Tuning a helical minibinder against holo-[acyl-carrier-protein] synthase

A lone tyrosine stood near a loop in the binding site on bacterial holo-[acyl-carrier-protein] synthase. The rest of the site consisted mostly of strands, which presented leucine, valine, isoleucine and methionine side chains alongside polar and charged ones. The binder was a 67-residue protein of three helices. All structures and binding outcomes described here were computational estimates, and none was measured.

Target sequence: MILGVGLDLIEVSRVESAIRKQGAPFLERIGRPAEHKAAPAKSAASARRAEYWAARFAAKEAFAKALGTGIGATVPFRSVGVVKSASGKPELEYSLELKRVLKRRGVTKAHLSLTHTAQYAAAMVVLEGKGTRGK

Starting binder sequence: GEISLEELLKQLAKDISKEEREELEKLFKAMEEAMKKSNGSEEDKKALKAAMKAFMKKFEEIAKANQ

Predicted structure:
Amino acid sequence: MILGVGLDLIEVSRVESAIRKQGAPFLERIGRPAEHKAAPAKSAASARRAEYWAARFAAKEAFAKALGTGIGATVPFRSVGVVKSASGKPELEYSLELKRVLKRRGVTKAHLSLTHTAQYAAAMVVLEGKGTRGK
Amino acid sequence: GEISLEELLKQLAKDISKEEREELEKLFKAMEEAMKKSNGSEEDKKALKAAMKAFMKKFEEIAKANQ
């Protein structure tokens, strides 16, 4: 059953500005190792880099909303990230601590949808699992 | 590749009817169109936020009805 839904939309220009103003330390606070490895090189166009990271920001926010907590103590930015499956499909990965939270809440699957334009990145997360029969 | 909303909703088919998927897809397309048309003005941002709210309100109603 569906346990939660989250949607987030982020302006690409705000991410581009944050990267330009704060540099690598900004992304180090946010990104998981796999996300840094998959990211466009620093030599790539700043808009392309900003689109990539805006999608990751949106995904983390959408996930935390779907869980019902928002980004914070239960779901820090680095506790959840976007990776590619063997088929190339985007999927979510979690820290060990967040995996325990998901297990306690009965979450068995997370669905991720990513989209973007030059101006916005949007992400939707649907959490599926074993709900209570009594709701 | 990335998963489209349509593909995501098909994966939830046991929890969401065909009619419910079509309604969600229509609202999501309206949101995508607002994203594409936005020039950054406050009017465009307001329209985009309204489309997002409409999509999420409908999705949450469907999710609750199927719990």
């Amino acid at each position: 059953m569906i346990l939660g839904v989250g949607l987030d939309l982020i302006e690409v220009s705000r991410v581009e500005s944050a990267i330009r103003k704060q540099g690598a330390p900004f992304l180090e606070r946010i990104g998981r190792p796999a996300e840094h490895k998959a990211a466009p090189a620093k030599s790539a166009a700043s808009a392309r880099r900003a689109e990539y990271w805006a999608a990751r920001f949106a995904a983390k926010e959408a996930f935390a909303k779907a869980l019902g907590t928002g980004i914070g103590a239960t779901v820090p930015f680095r506790s959840v990230g976007v990776v590619k499956s063997a088929s190339g499909k985007p999927e979510l990965e979690y820290s060990l601590e967040l995996k325990r939270v998901l297990k306690r809440r009965g979450v068995t699957k997370a669905h991720l949808s990513l989209t973007h334009t030059a101006q916005y990145a949007a992400a939707m997360v649907v959490l599926e699992g074993k709900g209570t029969r009594g709701k | 590749g990335e998963i489209s909303l349509e593909e995501l909703l098909k994966q939830l088919a046991k929890d969401i009817s065909k009619e419910e998927r079509e309604e969600l897809e229509k609202l999501f397309k309206a949101m995508e169109e607002a994203m594409k048309k936005s020039n950054g003005s406050e009017e465009d941002k307001k329209a985009l936020k309204a489309a997002m709210k409409a999509f999420m309100k409908k999705f949450e109603e469907i999710a609750k009805a199927n719990q």

At the start, the binder's first helix lay against target I2, H111, M124 and V126, its second reached target Y120, and its third ran along the strand bearing target V5, L7 and L9. A script chose the substitutions, all in the binder. Each candidate was made from, and compared with, the parent sequence, meaning the best design up to that point.

Candidate 1 changed L to M at position 5, D to P at position 15 and M to I at position 52. The old residues touched, respectively, target M124, target M1 and I2, and target L7 and L9. It was predicted to bind far more weakly. No reliable complex emerged, so the cause was uncertain, although proline restricts a loop's backbone and beta-branched isoleucine suits a helix less well than methionine.

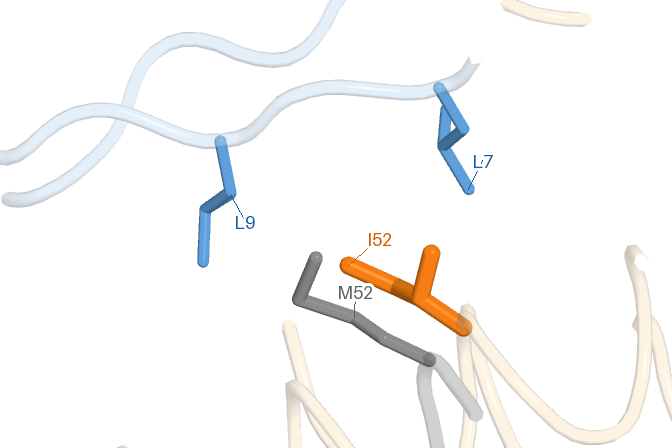
M to I at position 52 is shown with target L7 and L9, with the old side chain gray, the new one orange and target residues blue. The close-ups each come from a single predicted structure, whose polar contacts are dashed; the description keeps to bonds found in a majority of the models.

Candidate 2 changed M to L at position 56, where the third helix rested on target V5, G6 and L7. It performed about equally in silico and was not kept. Leucine lost G6 but still met V5 and L7, suggesting that a similarly sized nonpolar side chain could do the same job.

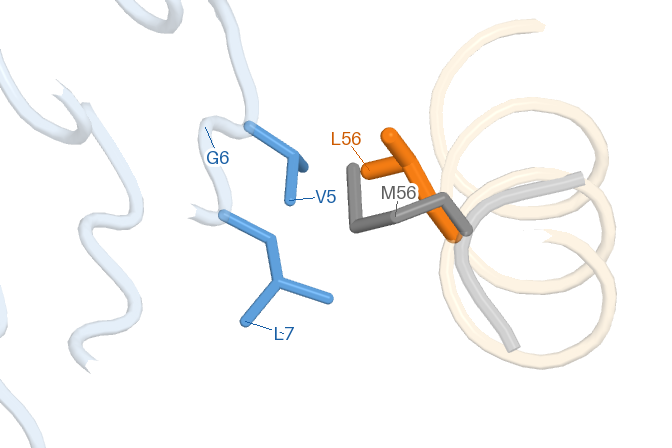
M to L at position 56 is shown with target V5, G6 and L7.

Candidate 3 combined L to E at position 8, E to R at position 32 and F to Y at position 55. Binder L8 had covered target H111, M124 and V126, binder E32 had grazed target T115, and binder F55 had lain on target L7 and M124. This candidate was far inferior by the score and could not be placed confidently. Burying a carboxylate or hydroxyl against nonpolar residues may have been costly, but no substitution was isolated.

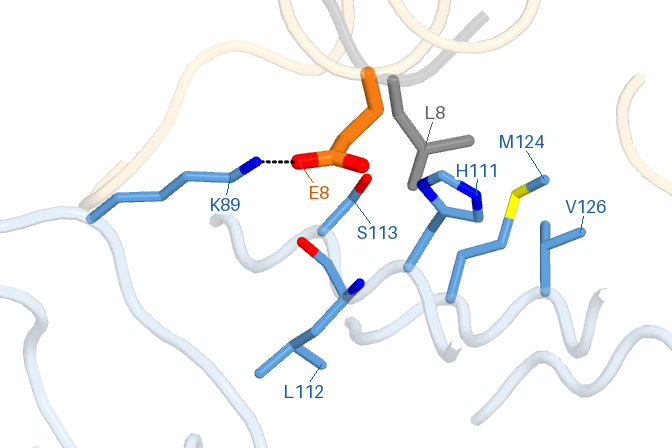
L to E at position 8 is shown with target H111, M124, V126 and their neighbors.

Candidate 4 changed S to E at position 4, L to F at position 5 and K to H at position 49. The serine had brushed target S113, the leucine had met target M124, and the lysine had no consistent partner. It outperformed the starting design in silico and became the parent sequence. Binder E4 hydrogen-bonded to the backbone of target L114, the phenylalanine kept target M124, and the histidine found no lasting contact. Binder G1 and E32 gained hydrogen bonds to target L114 and T115, respectively, while binder E2 and I3 lost contacts. A resettled amino terminus may have helped, though the credit belonged to the set.

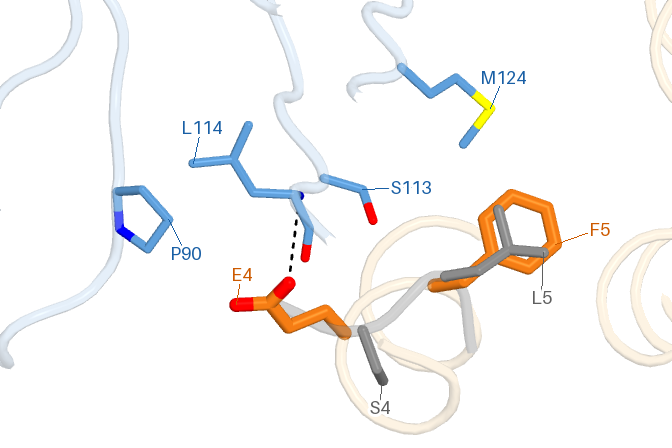
S to E at position 4 and L to F at position 5 are shown with target P90, S113, L114 and M124.

Candidate 5 changed F to L at position 59, replacing a third-helix ring that spanned target V5, M124 and V126. Predicted binding was much weaker. Leucine retained V5 and M124 but missed V126, so it was probably too small to cover this hydrophobic patch.

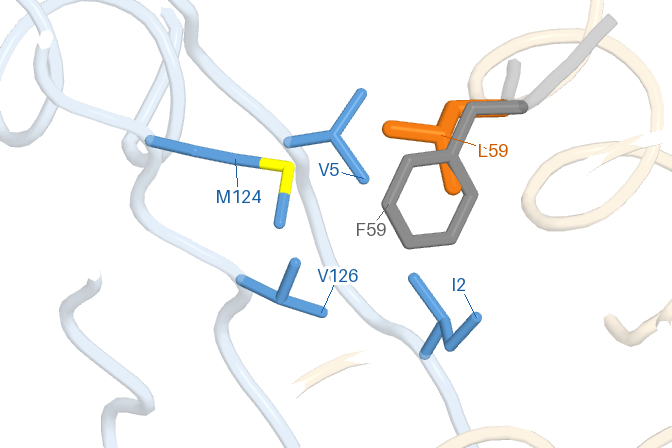
F to L at position 59 is shown with target I2, V5, M124 and V126.

Candidate 6 paired S to Q at position 38 with M to Y at position 56. The loop serine had hydrogen-bonded to target Q119 and Y120, and the methionine had covered target V5, G6 and L7. The pair underperformed in silico. Glutamine still leaned on Y120 but made neither hydrogen bond, whereas the new tyrosine preserved the packing and bonded to the backbone of target V5. The loop's losses may have outweighed that gain, or the bulky ring may have shifted the binder.

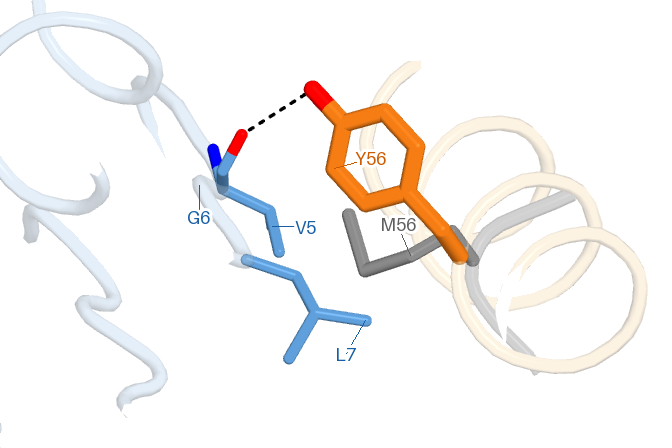
M to Y at position 56 is shown with target V5, G6 and L7.

Candidate 7 changed M to F at position 52, which faced target L7 and L9 from the third helix. It was predicted to bind more tightly and became the parent sequence. The ring kept both leucines and also reached target D8, while binder F28 gained packing against target T115 and M124. Some hydrogen bonds disappeared elsewhere, but a broad, rigid ring plausibly covered this strand better than flexible methionine.

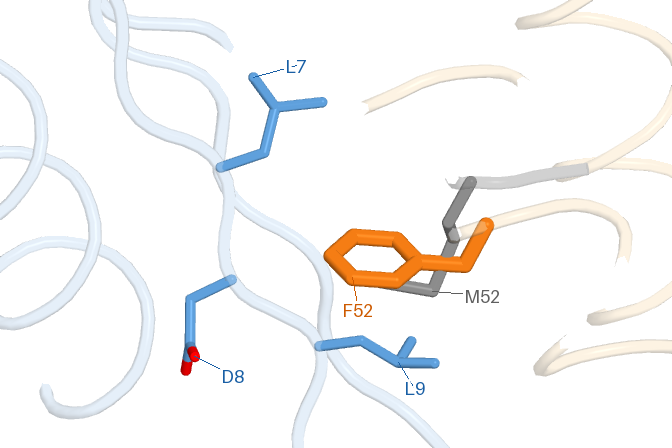
M to F at position 52 is shown with target L7, D8 and L9.

Candidate 8 carried E to D at position 4, F to K at position 5 and F to V at position 59. The glutamate had only skimmed target S113, binder F5 had met target M124, and binder F59 had covered target V5, L7 and V126. By the score it was far inferior, and no dependable binding arrangement was found. A charge beside the target methionine and a shrunken side chain at position 59 were both plausible causes.

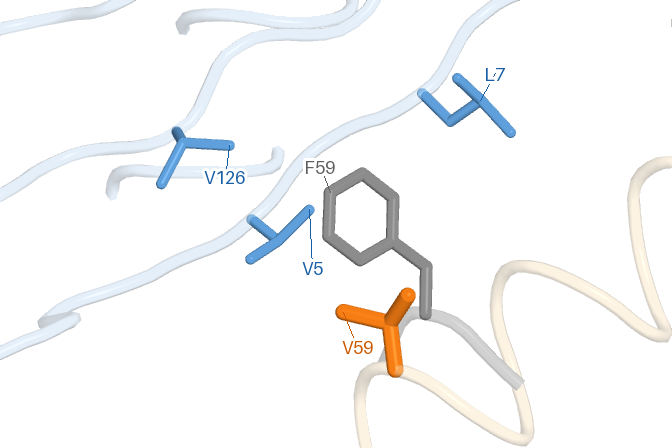
F to V at position 59 is shown with target V5, L7 and V126.

Candidate 9 changed L to V at position 48 and A to V at position 63, both in the third helix. The leucine had touched target L9 and Y120, and the alanine target V5. This candidate was superior by the score and became the parent sequence. Binder V48 kept the same partners, binder V63 added target I2, and binder I16 also settled against I2. In the second helix, M31 and E32 gained packing on target A122 and T115, respectively. Trimming one end of the third helix and filling out the other may have improved the fit, although neither substitution was tested alone.

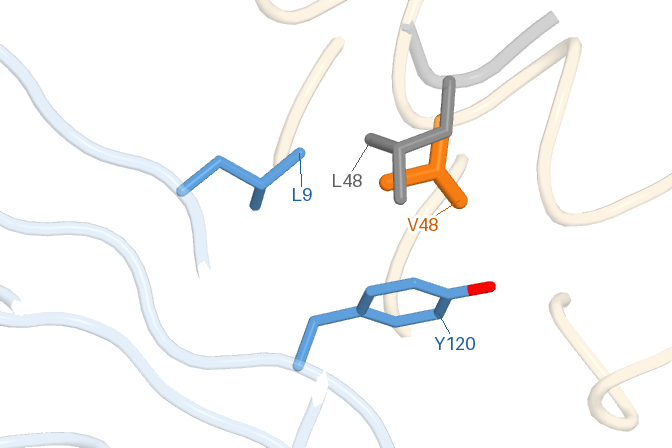
L to V at position 48 is shown with target L9 and Y120.

Candidate 10 combined E to F at position 2, N to K at position 39 and E to K at position 43. Neither glutamate had a stable target contact, and the asparagine had just grazed target Q119. It underperformed by a wide margin in silico. The lysines added nothing, while the phenylalanine lay across target S113, L114, T115, A122 and M124. Binder F28 lost target T115 and binder I16 lost target I2, suggesting that the new ring disturbed existing packing.

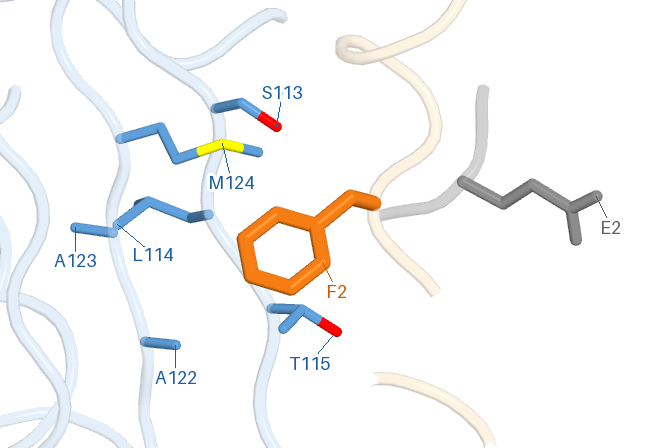
E to F at position 2 is shown with target S113, L114, T115, A122, A123 and M124.

Candidate 11 changed K to R at position 58, a third-helix site without a regular target partner. Predicted binding was essentially unchanged, and the parent sequence stayed. Arginine also remained off the interface, where a swap that preserved the charge presumably mattered little.

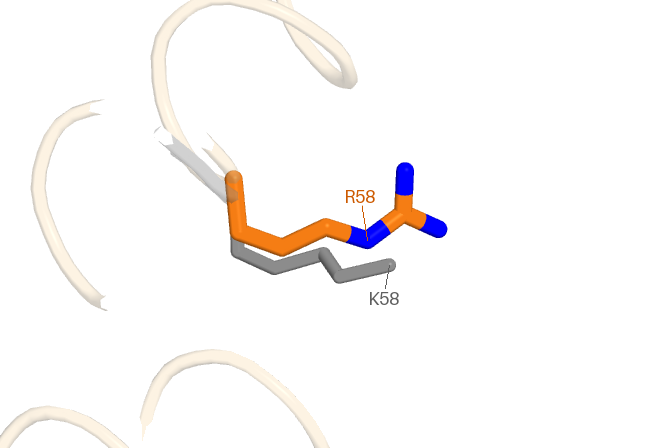
K to R at position 58 is shown, with no target residue near enough to draw.

Candidate 12 changed M to A at position 56, F to L at position 59 and A to L at position 65. The methionine had touched target L7, the phenylalanine target V5, L7 and V126, and the alanine nothing consistently. It was predicted to bind much more weakly. Binder A56 still met target L7, binder L65 stayed clear, and binder L59 traded target V126 for M124. Given candidate 5, losing the ring could have been sufficient.

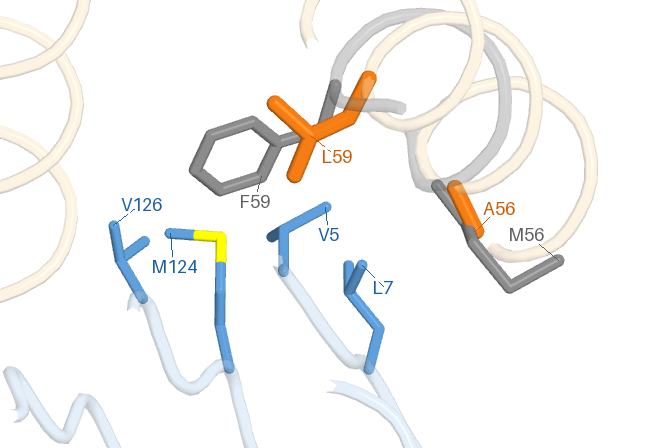
F to L at position 59 and M to A at position 56 are shown with target V5, L7, M124 and V126.

Candidate 13 changed I to A at position 62 and N to H at position 66, late in the third helix, where neither residue steadily engaged the target. It proved far inferior by the score. The replacements made no steady contact either, so the interface did not explain the result. The isoleucine may have supported the binder's own fold.

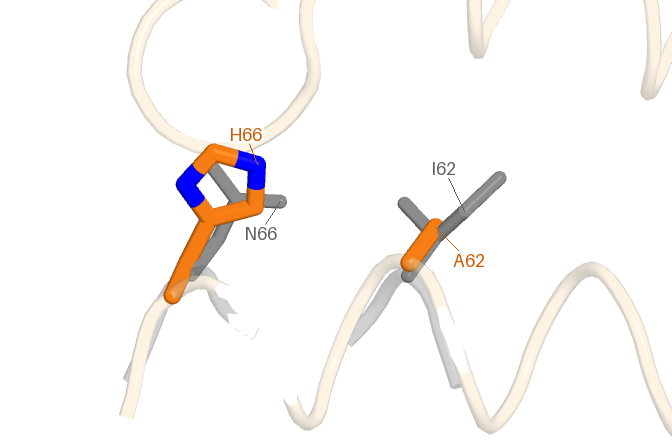
I to A at position 62 and N to H at position 66 are shown, with no target residue near enough to draw.

Candidate 14 carried F to L at position 5, L to I at position 12 and K to R at position 36. The phenylalanine had brushed target S113 and M124, the leucine had rested on target I2 and V126, and the lysine had skimmed target T117. In silico it underperformed heavily. The new leucine packed against target M124 and the other replacements kept their partners, but binder I16, M31 and E32 lost interactions. Altered first-helix packing may have spread through the binder, though the local contacts gave no clear cause.

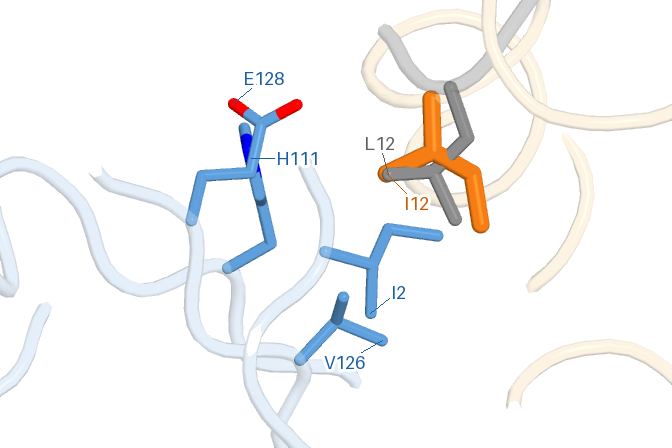
L to I at position 12 is shown with target I2, H111, V126 and E128.

Candidate 15 changed E to M at position 7, K to Q at position 14 and Q to L at position 67. Binder E7 and K14 had formed salt bridges with target K89 and E128, respectively, and binder Q67 had hydrogen-bonded to the backbone of target I2. Much weaker binding was predicted. All these polar links vanished, leaving only a glancing touch between the leucine and I2. Together they had probably helped to position the binder around its hydrophobic contacts.

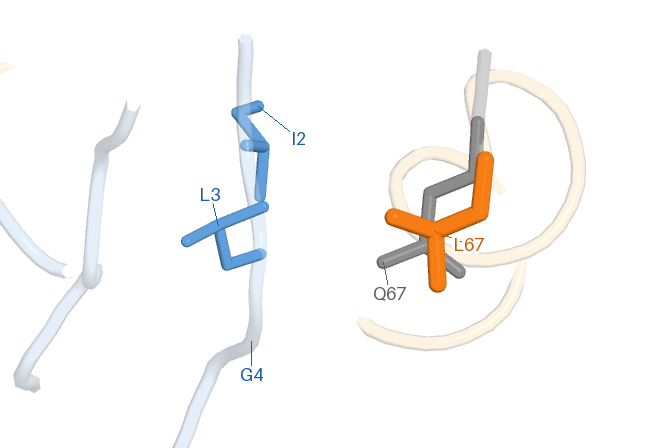
Q to L at position 67 is shown with target I2, L3 and G4.

Candidate 16 changed only E to F at position 2, where the glutamate had no persistent partner. It was far inferior to the parent sequence by the score. The ring reached target S113, T115, A122 and M124, while binder F28 lost T115, binder M31 lost A122 and binder I16 lost target I2. This substitution was thus harmful without the lysines of candidate 10, apparently because it competed with the second helix for the same surface.

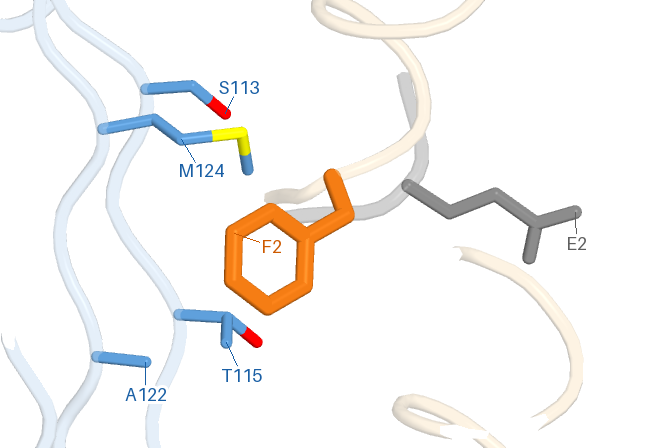
E to F at position 2 is shown with target S113, T115, A122 and M124.

Candidate 17 combined E to M at position 4, L to K at position 8 and M to T at position 35. The glutamate had lightly touched target P90, S113 and L114, the leucine had lain on target H111, and the methionine had spanned target T115, H116, T117 and Y120. It underperformed severely in silico, yielding no trustworthy complex. A charge at position 8 was suspect, as in candidate 3, and threonine probably lacked methionine's reach.

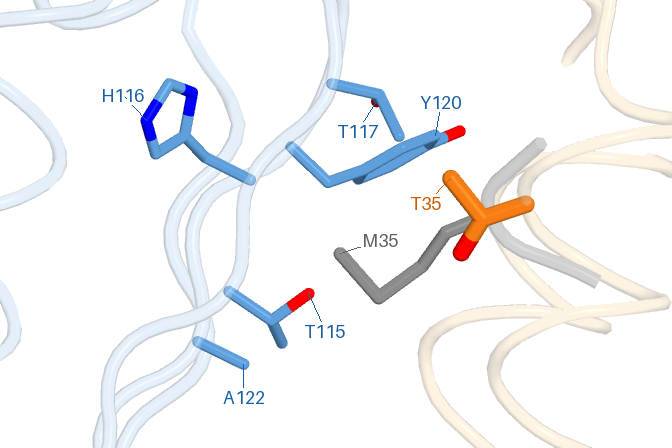
M to T at position 35 is shown on the parent's pose, with target T115, H116, T117, Y120 and A122.

Candidate 18 changed E to H at position 4 and E to M at position 60. Binder E4 had grazed target P90, S113 and L114, and binder E60 target V5. It was predicted to bind far more weakly. Histidine merely brushed S113 and methionine packed against V5, while binder M31 and E32 lost their hold on target A122 and T115. Those distant losses may have mattered, but their origin was unclear.

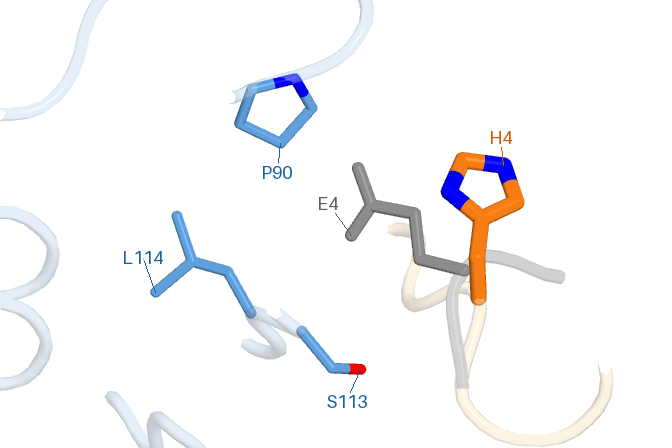
E to H at position 4 is shown with target P90, S113 and L114.

Candidate 19 changed F to L at position 59 alone, now in a parent sequence whose ring covered target V5, L7 and V126. The score rated it far inferior. Leucine exchanged V126 for target M124, and although binder L8 picked up both, that evidently did not compensate. The same outcome in two backgrounds supported a need for the larger ring.

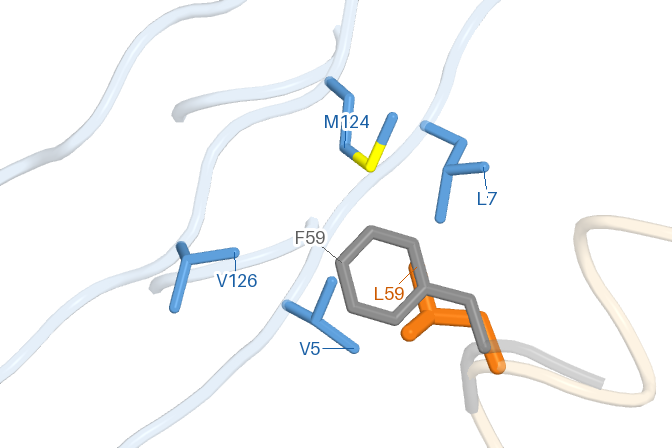
F to L at position 59 is shown with target V5, L7, M124 and V126.

The best design was candidate 9, which had a confidently modelled interface and was predicted to bind far more tightly than the start. It carried S to E at position 4, L to F at position 5, L to V at position 48, K to H at position 49, M to F at position 52 and A to V at position 63.

Final binder sequence: GEIEFEELLKQLAKDISKEEREELEKLFKAMEEAMKKSNGSEEDKKAVHAAFKAFMKKFEEIVKANQ

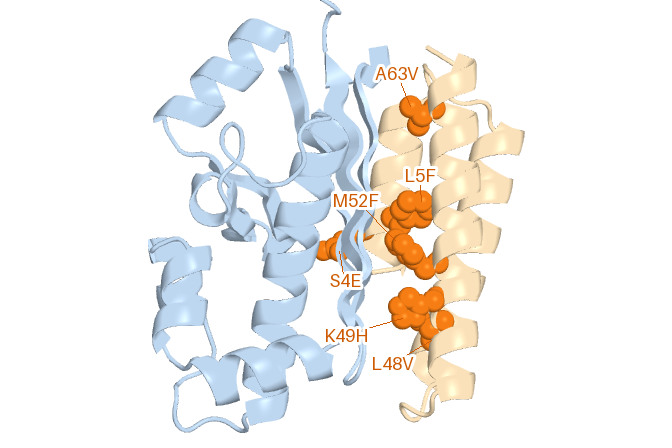
The final complex is shown with the target pale blue, the binder pale orange and the side chains that differ from the start as orange spheres.

Overall, the predictions favored a continuous nonpolar face along target I2, V5, L7 and L9, extending to M124 and V126. The clearest evidence was for phenylalanine at binder positions 52 and 59. Valines at 48 and 63 were favored as a pair, and position 56 accepted methionine or leucine. Binder L8, L12, F28, M35 and F55 supplied further packing, though their individual contributions were not isolated.

Around that face, the predictions favored keeping polar partners: binder S38 for target Q119 and Y120, binder E7, K14 and K45 for the opposite charges of target K89, E11 and E128 (E7 with K89, K14 with E128, K45 with E11), and binder Q67 for the backbone of target I2. They disfavored combinations that put charges at positions 5 or 8 or stripped away polar links. Most clearly, they disfavored shrinking position 59 and placing phenylalanine at position 2, where new contacts came at the expense of established ones.